# Fitting a helical minibinder to an HxlR-type domain

The site posed a problem of mixed chemistry: a largely helical surface on which aromatic and aliphatic side chains lay among charged and polar ones. A binder had to cover the oily parts without burying polar groups that lacked a partner. The target was an HTH hxlR-type domain-containing protein from Bacteroidota, and the sequence used may represent one domain of it.

Target sequence: MRKSSSTNYENEQVLHDFCDAAFALSVLSGRWKLTILVKLMKQDLRFGEIKLMIPEITERILALQLKNLEQDQLIFKIQHTSDKKAPIYRLSLKGKSLEPVINSLAKWGEKYKQCPPERVIT

The binder was a 67-residue minibinder with two helices joined by a loop.

Starting sequence: QSWREFFRDLAQWAARSAARRLEDFRELSEGEDDEEVEEDFRNLLEDIAEAIEIYLFAYRLAERASQ

All structures and effects described here were computed, and none was measured experimentally. Each candidate was compared with the template, meaning the best design up to that point, and only mutations that improved on it were carried forward.

## 1. A58F

Binder A58, in helix 2, rested against target F18. With phenylalanine there, predicted binding was greatly reduced. No reliable arrangement of the complex emerged, so contacts could not explain the loss, although the larger ring may have been hard to accommodate in this template.

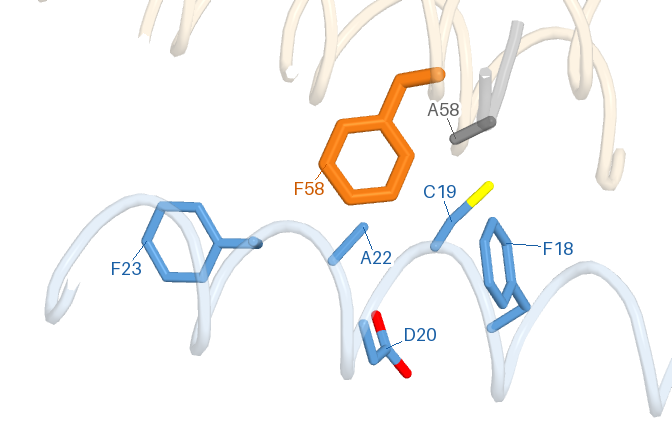
A58F laid onto the earlier pose, with the old side chain gray, the new one orange, and target F18, C19, D20, A22 and F23 blue. Here and below, any dashes link polar atoms that lie close in one sampled model; the text goes by what most predictions agree on, which may be fewer bonds.

## 2. E32D

E32, in the binder's loop, formed a salt bridge with target R60. Shortening it to aspartate made the modelled interaction much weaker, and the binder could not be placed with confidence. Because the charge was preserved, the extra reach of glutamate probably mattered.

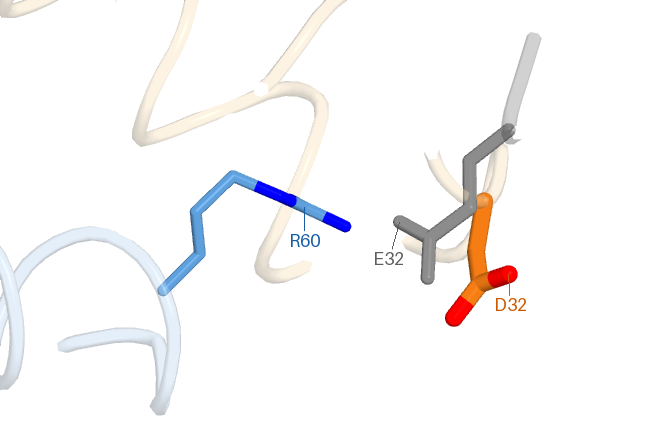
E32D superimposed on the earlier pose, beside target R60.

## 3. L61R

Late in helix 2, binder L61 lay against target F18. Arginine left predicted binding essentially unchanged, and leucine stayed. R61 still touched F18, presumably through the hydrocarbon part of its side chain, while contacts elsewhere were both gained and lost.

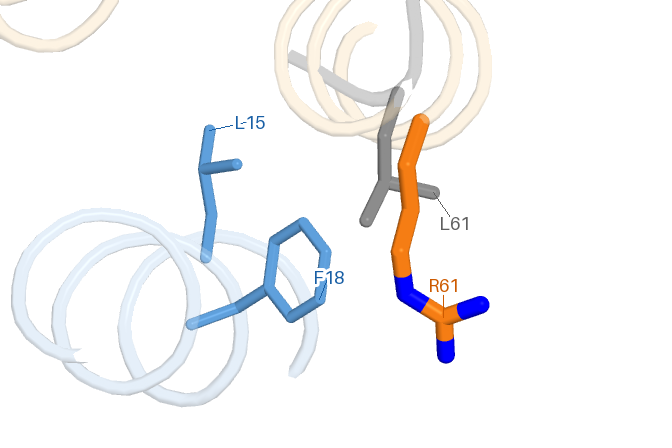
L61R with target L15 and F18.

## 4. S29D

Binder S29, near the end of helix 1, made a hydrogen bond to target R60. Aspartate sharply reduced predicted binding and left the binding geometry uncertain. An acid might seem a good partner for arginine, but binder E32, E36 and D40 already surrounded R60, and another negative charge may have repelled them.

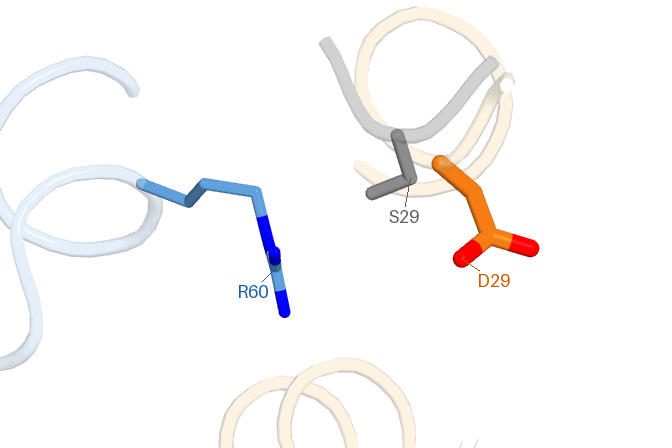
S29D beside target R60.

## 5. F6R

F6, early in binder helix 1, contacted target C19. On mutation to arginine, the modelled interaction became much stronger, and this candidate became the template.

R6 kept the C19 contact, lay against target H16 and formed a salt bridge with target D20. Nearby, binder Q1 and W3 gained backbone hydrogen bonds and F7 met C19, although binder F57 lost target F18. Arginine probably suited this spot because its long stem could pack while its charged tip reached the acid.

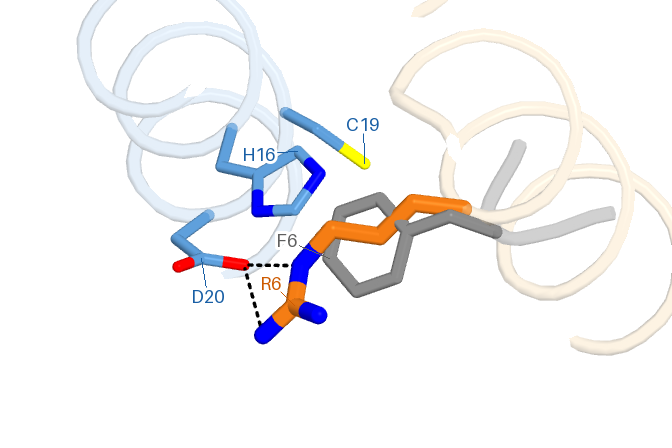
F6R with target H16, C19 and D20.

## 6. A58F

In the template carrying F6R, binder A58 only grazed target F18 and A22. Phenylalanine reduced predicted binding by a wide margin. With no trustworthy model of the complex, the cause remained unclear, but loose contact around alanine evidently did not guarantee a gain from a larger residue.

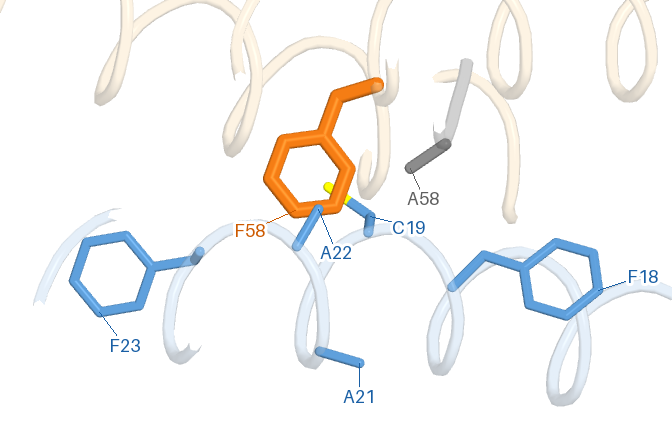
A58F overlaid on the earlier pose, with target F18, C19, A21, A22 and F23.

## 7. W3S

Binder W3, at the start of helix 1, lay against target E12 and L15 and made a backbone hydrogen bond to E12. The modelled interaction was far weaker with serine. S3 formed hydrogen bonds to target E12 and H16 but lost the packing, suggesting that polar contacts could not replace the broad indole surface.

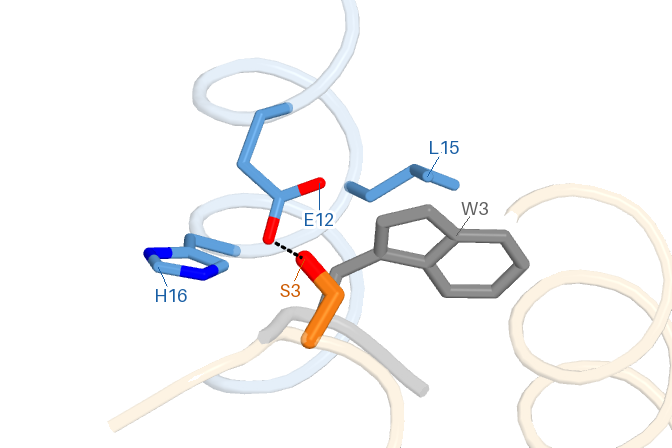
W3S with target E12, L15 and H16.

## 8. W3F

The same tryptophan, with its contacts to target E12 and L15, was changed to phenylalanine. Predicted binding fell steeply. F3 touched target L15, H16 and C19 but left E12, while binder R6 and F7 lost C19 and Q1 lost its hydrogen bond to H16. The smaller ring seemed to settle differently, at its neighbours' expense.

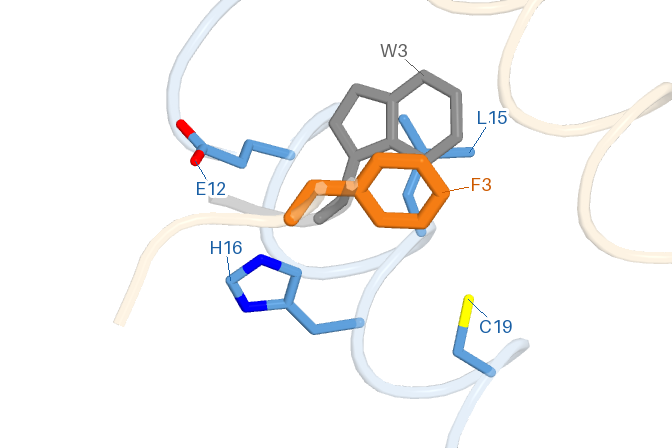
W3F with target E12, L15, H16 and C19.

## 9. D40Q

In helix 2, binder D40 sat against target T58, R60 and I61, with a hydrogen bond to T58 and a salt bridge to R60. Glutamine greatly weakened the modelled interaction, and no dependable pose was found. Losing the negative charge and lengthening the side chain may each have disturbed this polar network.

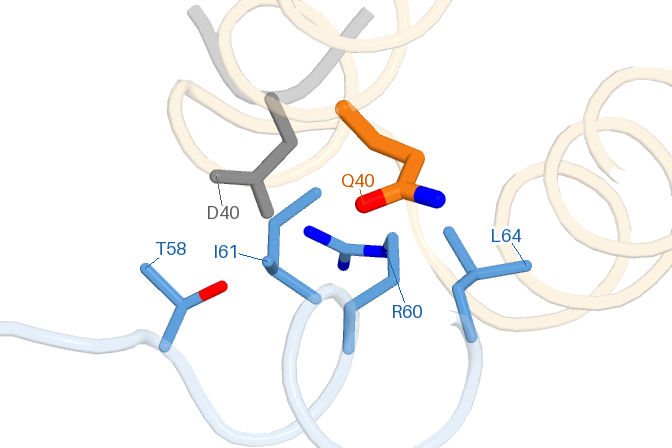
D40Q placed on the earlier pose, with target T58, R60, I61 and L64.

## 10. F7S

Binder F7, in helix 1, packed against target F18 and C19. Predicted binding was reduced when serine replaced it. S7 merely brushed C19, binder R6 lost its own C19 contact, and Q1 and W3 lost backbone hydrogen bonds. The ring probably helped seat this end of the helix, and a new salt bridge from binder D47 to target R31 did not compensate.

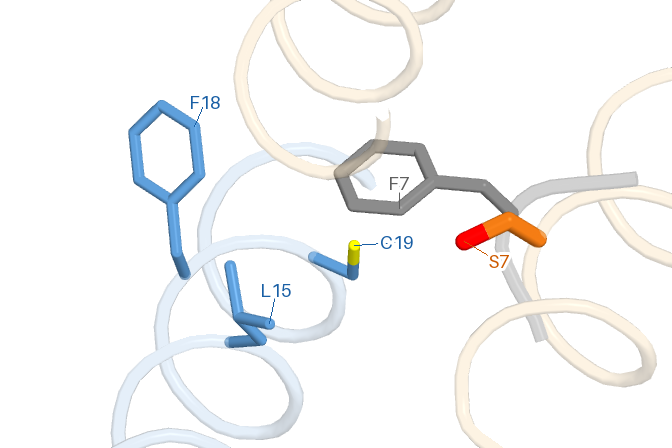
F7S with target L15, F18 and C19.

## 11. S29E

In this template, binder S29 made only marginal contact with target R60. Glutamate gave a much weaker modelled interaction and an unreliable placement. Acids of both lengths had now behaved alike, which pointed to excess negative charge more than to reach, although greater bulk could also have contributed.

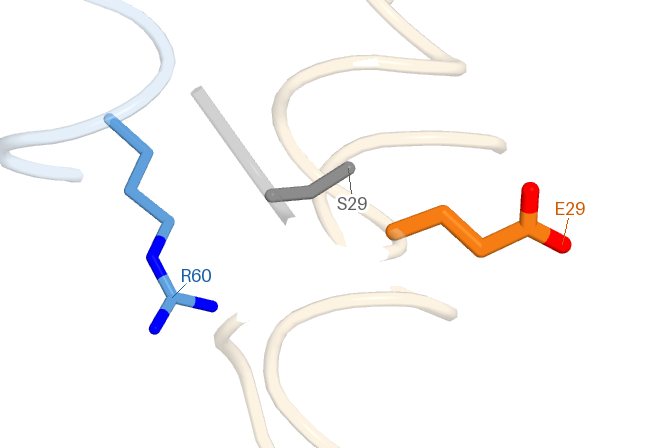
S29E beside target R60.

## 12. R21Q

Binder R21, in helix 1, touched target N68 and lay near the similarly charged target K33. Glutamine improved predicted binding, and the template became F6R+R21Q.

Q21 kept N68 and added target L64. Binder D24 and L44 also met L64, and F25 reached target I61, while binder D47 and E50 lost contacts with target Q65 and S29, respectively. Relief of charge repulsion probably let the helices settle against this aliphatic patch.

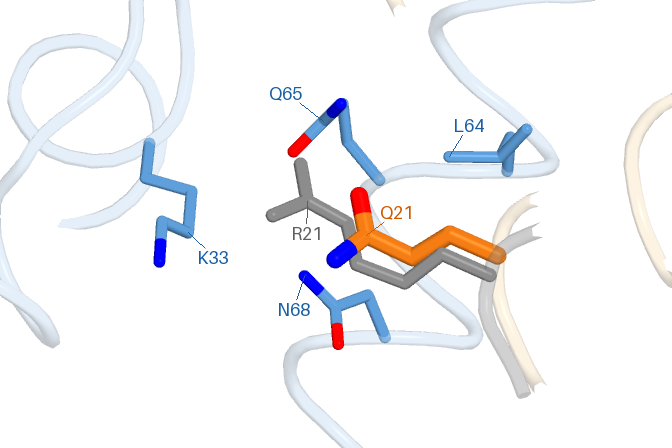
R21Q with target K33, L64, Q65 and N68.

## 13. A58F

Binder A58, still only skimming target F18 and A22, was mutated to phenylalanine in the F6R+R21Q template. The modelled interaction got stronger, and the mutation was kept.

F58 nestled among target F18, A21, A22 and L25, plausibly filling a hydrophobic hollow. Binder L10 gained target A22, and W13 gained target S26 as Y55 lost it. Only R21Q distinguished this candidate from candidate 6, so the benefit depended on that mutation. A shift in seating may have made room for the ring, but the contacts did not establish this.

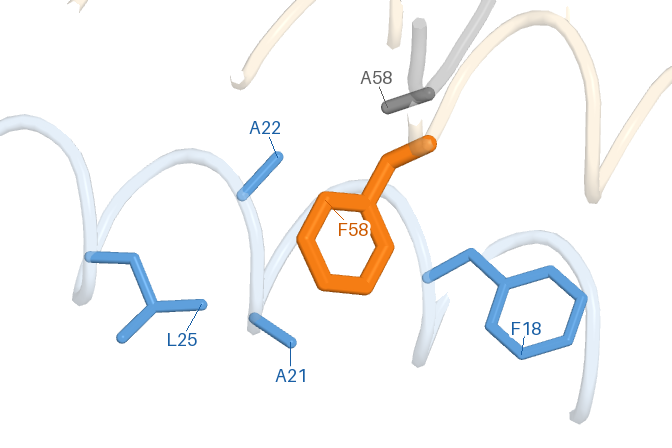
A58F with target F18, A21, A22 and L25.

## 14. F58I

Binder F58, spanning target F18, A21, A22 and L25, was exchanged for isoleucine. This reduced predicted binding. I58 retained F18 and A22 but missed the others, and binder F7 and L10 each gave up some packing. In this template, the shorter, branched side chain apparently covered too little of the patch.

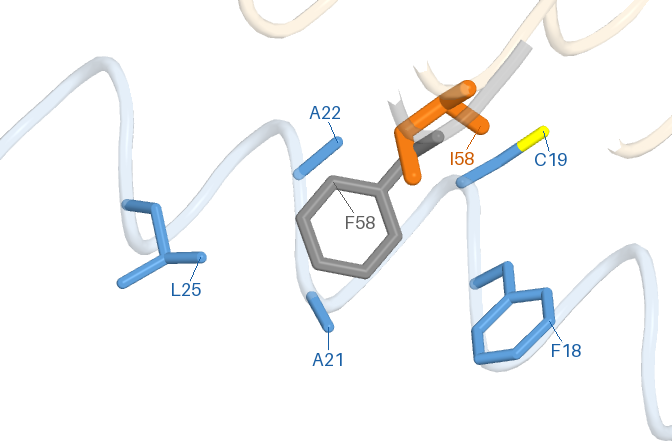
F58I with target F18, C19, A21, A22 and L25.

## 15. A65F

Near the end of helix 2, binder A65 lightly touched target L15 and F18. With phenylalanine, predicted binding was about the same, so alanine was retained. F65 reached target N11, V14, L15 and F18. Why this broader contact brought no benefit was not evident.

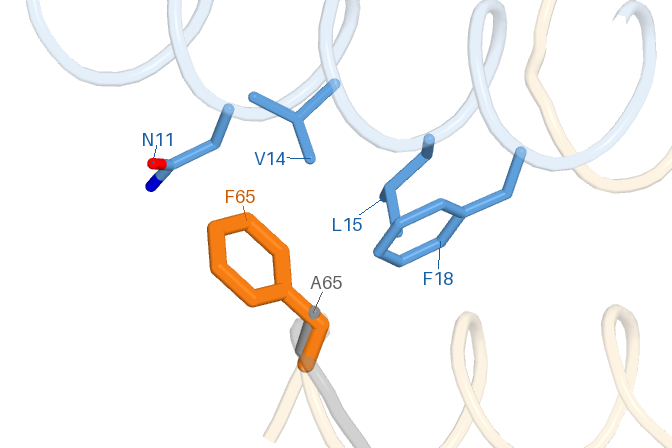
A65F with target N11, V14, L15 and F18.

## 16. F25Q

Binder F25, in helix 1, lay across target R60, I61 and L64. The modelled interaction became far weaker with glutamine, and the complex had no well-defined arrangement. A polar amide was probably a poor substitute for a ring against these aliphatic side chains and the stem of the arginine.

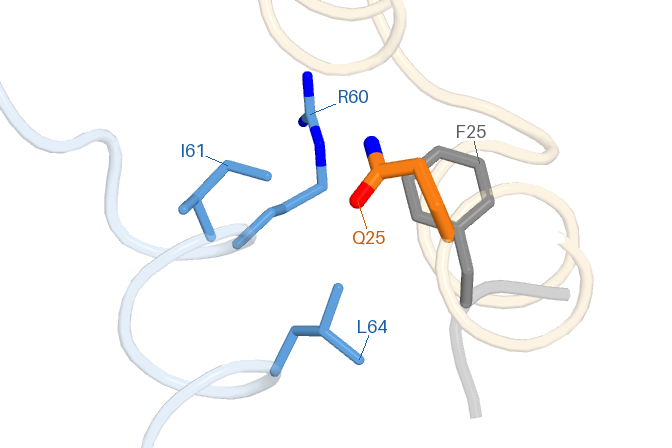
F25Q with target R60, I61 and L64.

## 17. D40K

Lysine replaced binder D40, which touched target I61, hydrogen-bonded to T58 and paired with R60. Predicted binding was severely reduced, with no credible pose to inspect. Charge reversal likely turned attraction to R60 into repulsion. Together with D40Q, this suggested a need for a short acidic side chain.

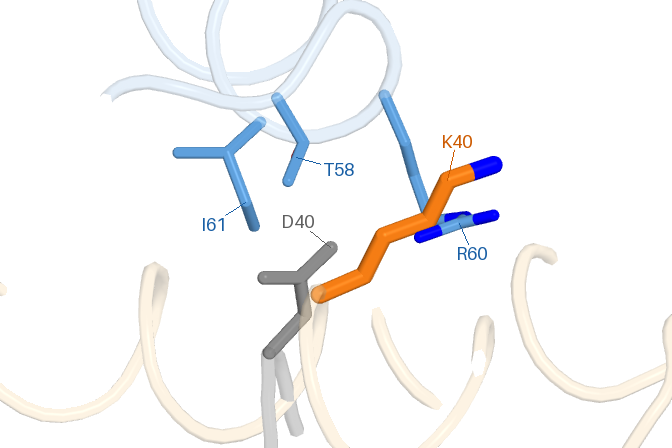
D40K laid onto the earlier pose, with target T58, R60 and I61.

## 18. V37K

V37, early in binder helix 2, leaned on target R60. Lysine made the modelled interaction much weaker and left the binder's position in doubt. It may have both spoiled a compact nonpolar contact and brought a positive charge too near the arginine.

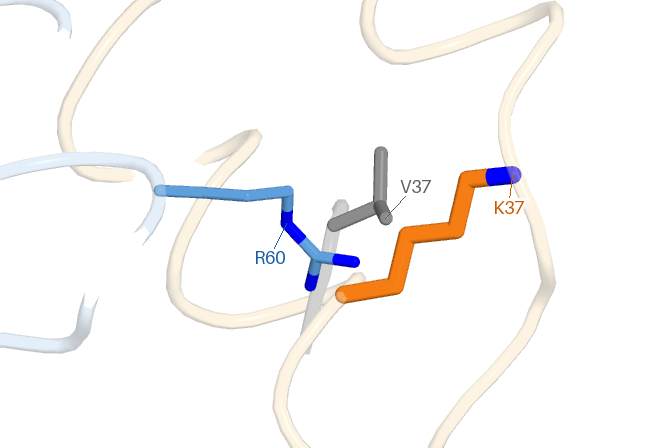
V37K beside target R60.

## 19. R20K

Binder R20, in helix 1, hydrogen-bonded to target N68 and Q71 and formed a salt bridge with D72. Predicted binding was effectively unchanged with lysine, and the template kept arginine. K20 scarcely reached Q71, and binder D24 lost its salt bridge to target K67. The contacts did not explain this tolerance, though such polar pairs may contribute little when water competes for them.

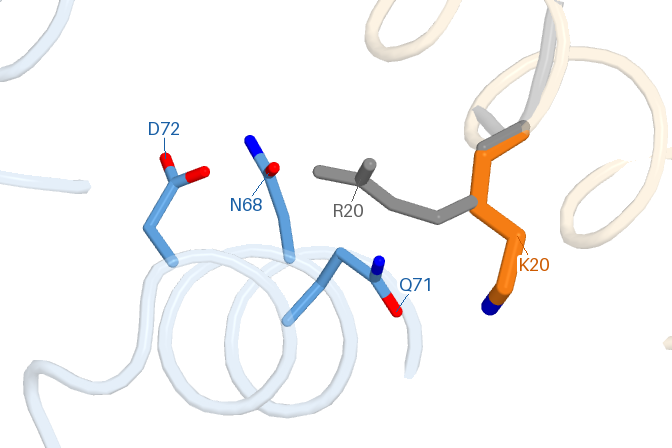
R20K with target N68, Q71 and D72.

## The final design and what the target favored

The best design was candidate 13, carrying F6R+R21Q+A58F. Its predicted binding was greatly improved over the start, and its interface was modelled with confidence.

Final sequence: QSWRERFRDLAQWAARSAARQLEDFRELSEGEDDEEVEEDFRNLLEDIAEAIEIYLFFYRLAERASQ

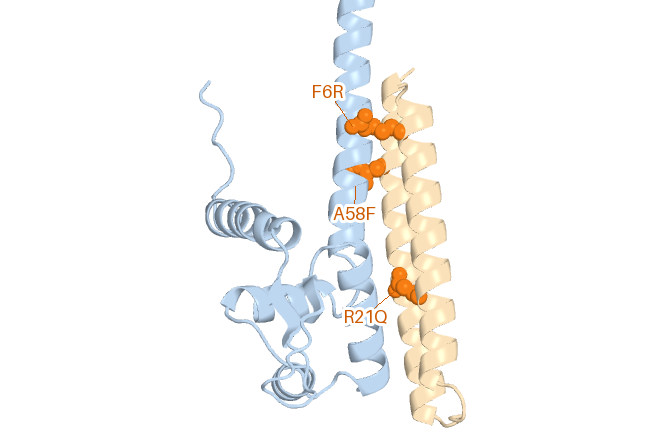
The final complex, with the target pale blue, the binder pale orange and the side chains that differ from the start as orange spheres.

Along the target stretch from E12 to L25, the predictions favored large rings on the binder: tryptophan at position 3, phenylalanine at 7 and, only once Q21 was present, phenylalanine at 58. Arginine at binder position 6 complemented them by pairing with target D20. Around target I61 and L64, they favored an aromatic residue at binder position 25 and neutral glutamine over arginine at 21, near target K33.

At target R60, the preferred binder arrangement was a long acid at 32, a short acid at 40, a compact nonpolar residue at 37 and a small neutral one at 29. The predictions argued against another acid at 29, lysine at 37 or 40, and smaller or more polar replacements for the rings at 3, 7, 25 and 58 in the final design. Binder positions 20, 61 and 65 tolerated the mutations tried, so gaining or losing contacts was not by itself a guide to predicted binding.